Side-chain substitutions in a nanobody against a Crenobacter HemN C-terminal domain-containing protein

The target was the HemN C-terminal domain-containing protein from Crenobacter: MPYFVDTLIAGQQRPDEATRLRRQKFTLALLEALDECAVHGMPATLFINACTPYGLRPPDAERFLAELTGQGLIAACEGTLKITLAGQHQRAQLAAHLS

The starting nanobody, numbered sequentially along the chain, was: EVQLVESGGGVVQPGGSLRLSCAASGSLPGRGMTAWYRQAPGKQRELVALILSNGNPISADSVKGRFTISRVNAKDTVYLQMNSLRPEDTALYYCYMTLRRSGTISGYWGQGTLVTVSS

All structures and outcomes described here were computed, and none was measured in an experiment.

1. Gly32→Leu added a side chain in CDR1, where glycine had only grazed the target's Glu36. Predicted affinity was higher than for the starting design, and this variant became the reference for further changes. Leu32 lay against Glu36, while the binder's Ile105 lost its contact with that residue. Leucine probably covered the nonpolar stem of the glutamate as glycine could not.

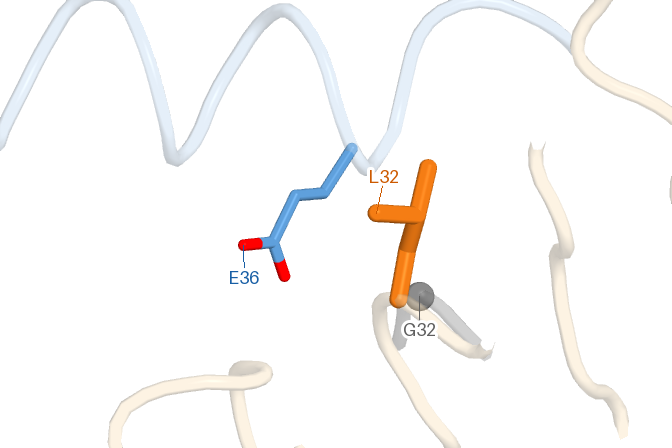
Gly32→Leu beside target Glu36, with the old side chain in gray, the new one in orange and target residues in blue. These views use one predicted model apiece and draw its polar contacts as dashes; the description keeps to bonds found in a majority of the models.

2. Ser53→Tyr/Asn54→Tyr altered neighboring CDR2 residues. Ser53 had hydrogen-bonded to the target's Glu36 through both backbone and side chain, whereas Asn54 had no lasting contact. The variant was predicted to bind far more weakly, and the reference was kept. No reliable binding pose emerged. Loss of the serine's short-reaching hydroxyl or crowding by the rings could have been responsible, but the two substitutions were not separated.

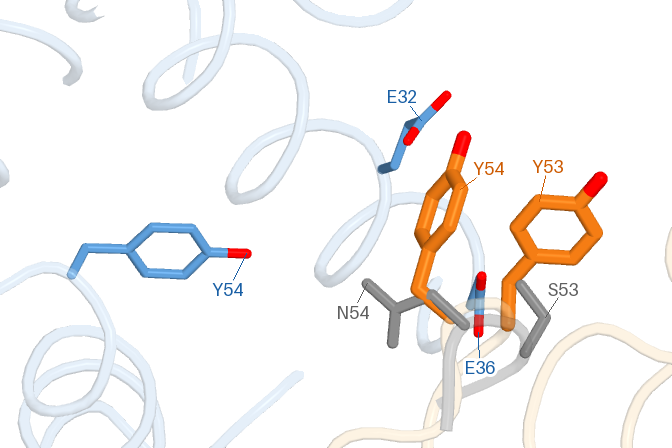
Ser53→Tyr/Asn54→Tyr laid onto the reference pose, with target Glu32, Glu36 and Tyr54.

3. Leu28→Thr/Ile58→Val changed a CDR1 residue with no stable target contact and a CDR2 residue that rested on the target's helical Leu46, Asn49 and Ala50. The pair was computed to be favorable, and both were carried forward. Val58 retained the same partners, and Thr28 made no stable contact either. The smaller valine may have fitted the helix more comfortably, although the contacts did not explain the gain or assign it to either substitution.

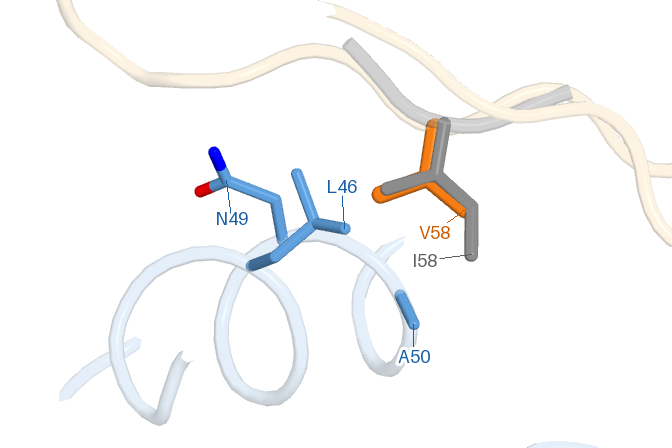
Ile58→Val with target Leu46, Asn49 and Ala50.

4. Ser59→Thr added a methyl group to a CDR2 residue whose backbone hydrogen-bonded to the target's Asn49. Predicted affinity was essentially unchanged, so serine stayed. Thr59 made the same bond, as might be expected of an interaction that does not use the side chain.

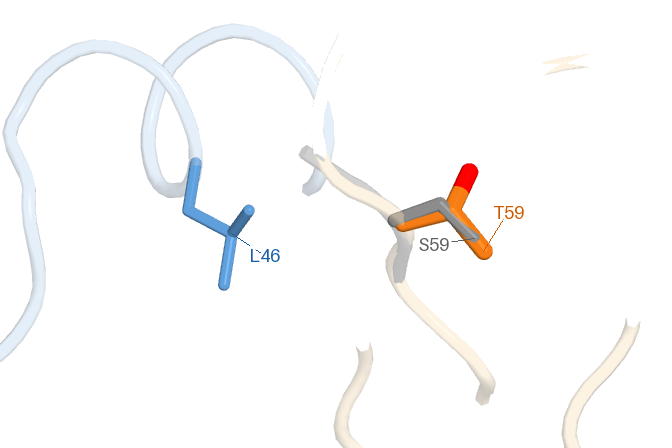
Ser59→Thr near target Leu46.

5. Leu52→Val shortened a CDR2 side chain that touched the target's Ala33 and Glu36. Predicted affinity was much lower, and leucine was retained. Val52 still reached both residues, and the binder's Leu50 gained a contact with target Met42, so the contacts alone did not account for the drop. The site may have depended on leucine's particular length and shape.

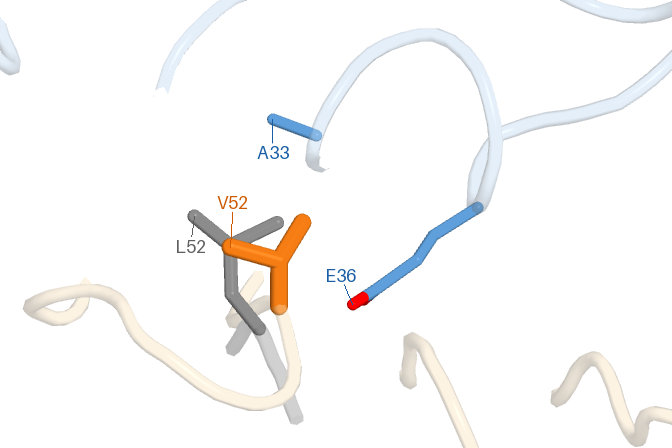
Leu52→Val with target Ala33 and Glu36.

6. Thr98→Lys replaced a CDR3 residue that hydrogen-bonded to the backbone of the target's Glu36. The substitution was computed to be strongly unfavorable and was discarded. The variant could not be placed on the target with confidence. Although acidic Asp35 and Glu36 of the target were nearby, a long, charged side chain probably could not occupy the space where threonine met the helix backbone.

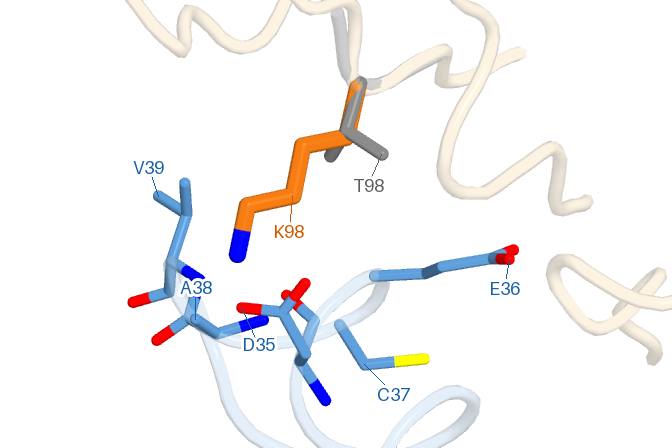
Thr98→Lys laid onto the reference pose, with the target segment from Asp35 to Val39.

7. Tyr96→Met exchanged an aromatic ring at the base of CDR3, which leaned on the target's His40, for a flexible thioether. The variant was predicted to bind about as tightly as the reference, which remained in place. Met96 also lay against His40, suggesting that this contact needed neither a ring nor a hydroxyl.

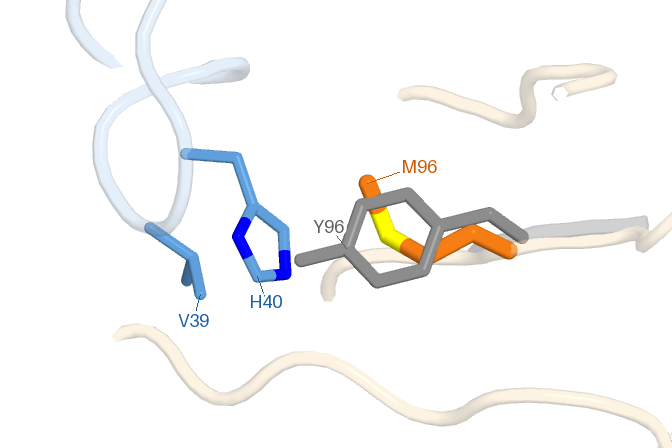
Tyr96→Met with target Val39 and His40.

8. Asn56→Leu made a CDR2 residue nonpolar where the amide had only brushed the target's Tyr54. This variant was predicted to bind more tightly and became the new reference. Leu56 settled against target Pro53. The hydrocarbon ring of proline suits an aliphatic partner, and the substitution probably extended the nonpolar contact along that helix.

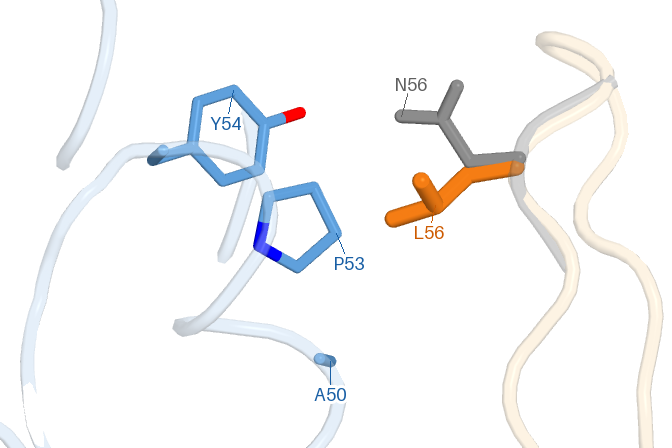
Asn56→Leu with target Ala50, Pro53 and Tyr54.

9. Leu32→Gly/Val58→Ile restored two starting residues. Leu32 had covered the target's Glu36, and Val58 had touched its Leu46, Asn49 and Ala50. Predicted affinity was lower, and the reversions were not adopted. Gly32 made only glancing contact with Glu36, while Ile58 kept Leu46 and Ala50 but lost Asn49. The result agreed with the benefit of Leu32 in variant 1, although it left the separate contribution of position 58 unresolved.

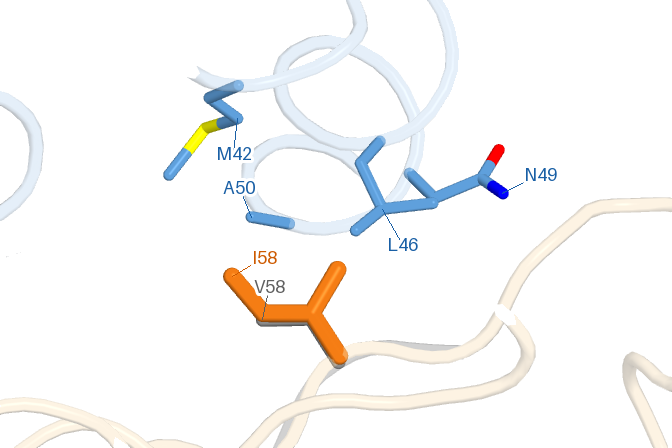
Val58→Ile with target Met42, Leu46, Asn49 and Ala50.

10. Met33→Asp/Ile105→Arg placed charges at two nonpolar positions. Met33 in CDR1 had lain against the target's Glu36 and Cys37, and Ile105 in CDR3 against its Asp35 and Val39. The combination was computed to be highly unfavorable and was set aside. The model gave no dependable pose. Aspartate may have been repelled by Glu36, and arginine may have been a poor partner for Val39, but either or both could have caused the loss.

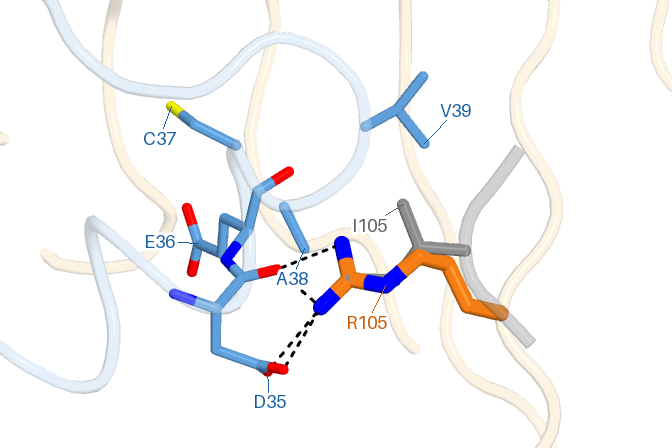
Ile105→Arg with the target segment from Asp35 to Val39.

11. Ser59→Glu introduced a longer, acidic side chain at the CDR2 position whose backbone bonded to the target's Asn49. The change was computed to be roughly neutral, and serine again stayed. Glu59 preserved the backbone bond. Together with the threonine variant, this suggested that the side chain there mattered little.

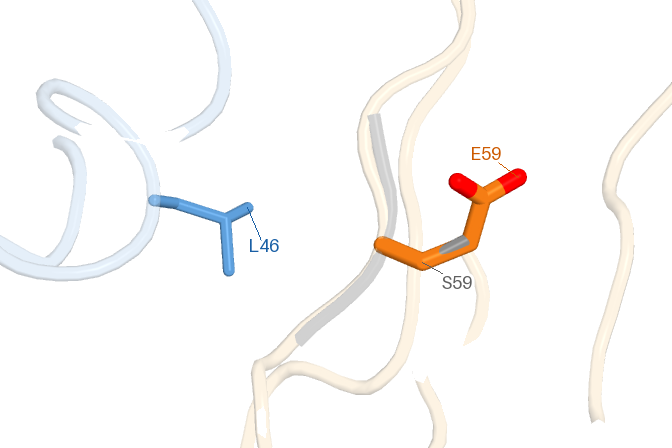
Ser59→Glu near target Leu46.

12. Tyr96→His put a smaller, more polar ring in place of the tyrosine that contacted the target's His40. Predicted affinity showed no appreciable change, and the reference stood. His96 maintained the contact. Like methionine, it was apparently large enough to meet the target's imidazole.

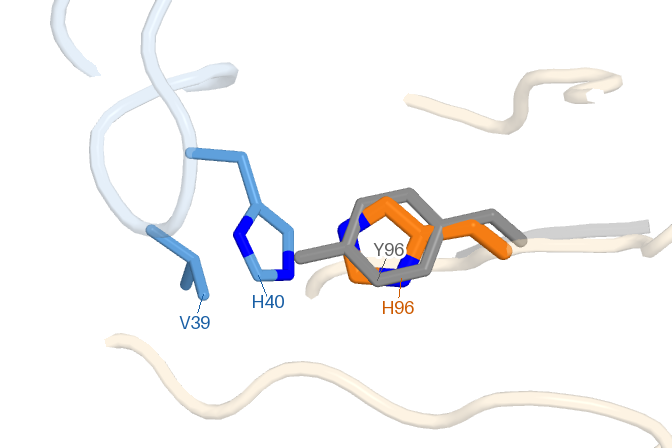
Tyr96→His with target Val39 and His40.

13. Leu52→Tyr enlarged the CDR2 side chain that, in the current reference, rested on the target's Ala33. The variant was predicted to bind much more weakly and was not kept. Its position on the target was uncertain. With both a smaller and a larger replacement faring badly, the likeliest reading was a closely fitted site that leucine matched in size and shape.

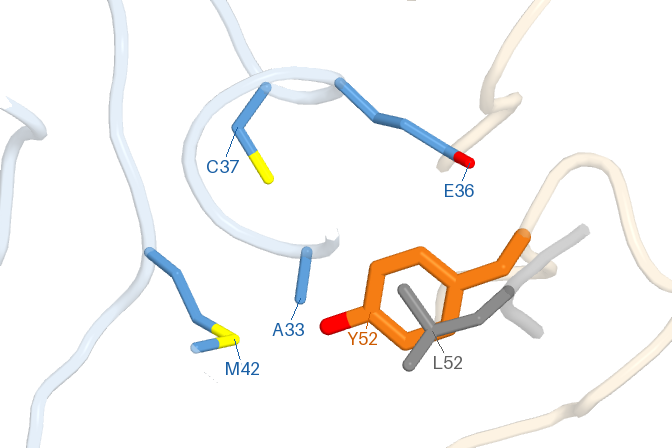
Leu52→Tyr with target Ala33, Glu36, Cys37 and Met42.

14. Leu32→Ile/Met33→Ala altered adjacent CDR1 residues that both touched the target's Glu36, with Met33 also reaching Cys37. Predicted affinity was far lower, so both reference residues were retained. Ile32 had no persistent target contact, and Ala33 kept Glu36 but lost Cys37. Moving the branch point of one side chain and truncating the other probably left this helix less well covered, though their individual effects were unknown.

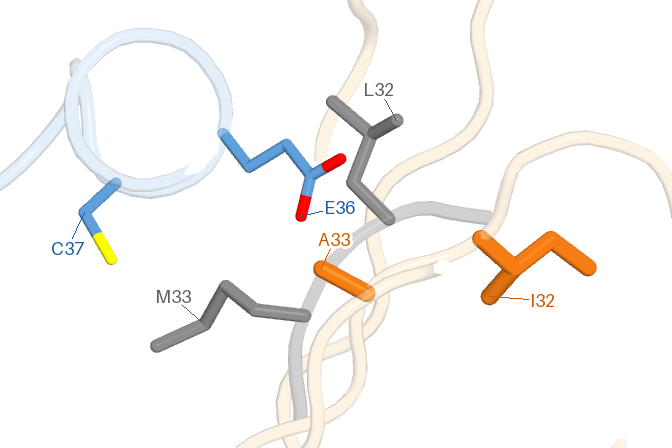
Leu32→Ile/Met33→Ala with target Glu36 and Cys37.

15. Arg100→Tyr removed a positive charge from CDR3. The arginine had formed a salt bridge with the target's Asp35 while also lying near the like-charged target Arg91. The substitution was computed to be very unfavorable, and arginine stayed. Tyr100 found no steady partner. The salt bridge was probably worth considerably more than any relief from repulsion by Arg91.

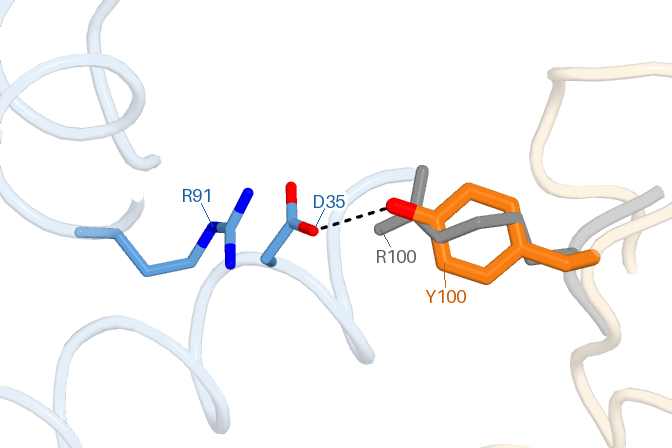
Arg100→Tyr with target Asp35 and Arg91.

16. Tyr96→Ser kept a hydroxyl but removed the ring that lay against the target's His40. This variant was predicted to bind far more weakly, leaving the reference unchanged. Ser96 scarcely reached His40, and a new contact between the binder's Thr98 and target Val39 evidently did not compensate. Since methionine and histidine had been tolerated, sufficient bulk appeared to be the main requirement.

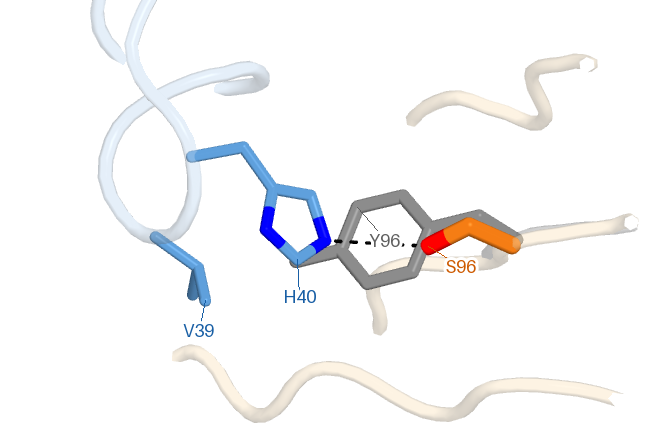
Tyr96→Ser with target Val39 and His40.

The best design overall was variant 8, which carried Leu28→Thr/Gly32→Leu/Asn56→Leu/Ile58→Val. Its interface was modelled with confidence, and its predicted affinity was much higher than that of the starting nanobody.

The final sequence was: EVQLVESGGGVVQPGGSLRLSCAASGSTPGRLMTAWYRQAPGKQRELVALILSNGLPVSADSVKGRFTISRVNAKDTVYLQMNSLRPEDTALYYCYMTLRRSGTISGYWGQGTLVTVSS

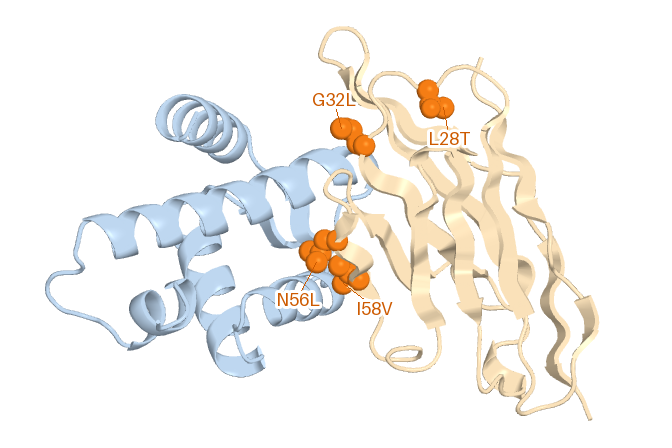
The whole final complex, with the target in pale blue, the binder in pale orange and side chains that differ from the start as orange spheres.

The predictions favored a binder that fitted closely around the target's Asp35–His40 helical segment. Nonpolar Leu32 and Met33 covered target Glu36, while the small polar Ser53 and Thr98 hydrogen-bonded to it. Position 52 favored leucine against target Ala33, position 100 a positive charge for target Asp35, and position 96 a sizable side chain against target His40, whether tyrosine, methionine or histidine. The binder's Ile105 and Trp109 added contacts with target Val39 and His40, respectively.

From target Pro43 to Pro53, the favored design presented aliphatic side chains: Leu47, Leu50, Leu56 and Val58, of which only Leu56 was tested alone. The binder's Asp61 and the backbone at position 59 hydrogen-bonded to target Asn49, and the side chain at 59 tolerated variation.

The predictions argued against resizing Leu52, placing lysine at 98, reducing position 96 to serine or giving up the Arg100 salt bridge. They also disfavored, as pairs, tyrosines at 53 and 54, charges at 33 and 105, and isoleucine at 32 with alanine at 33. The clearest predicted gains came from placing leucine where a binder residue had only just reached the target.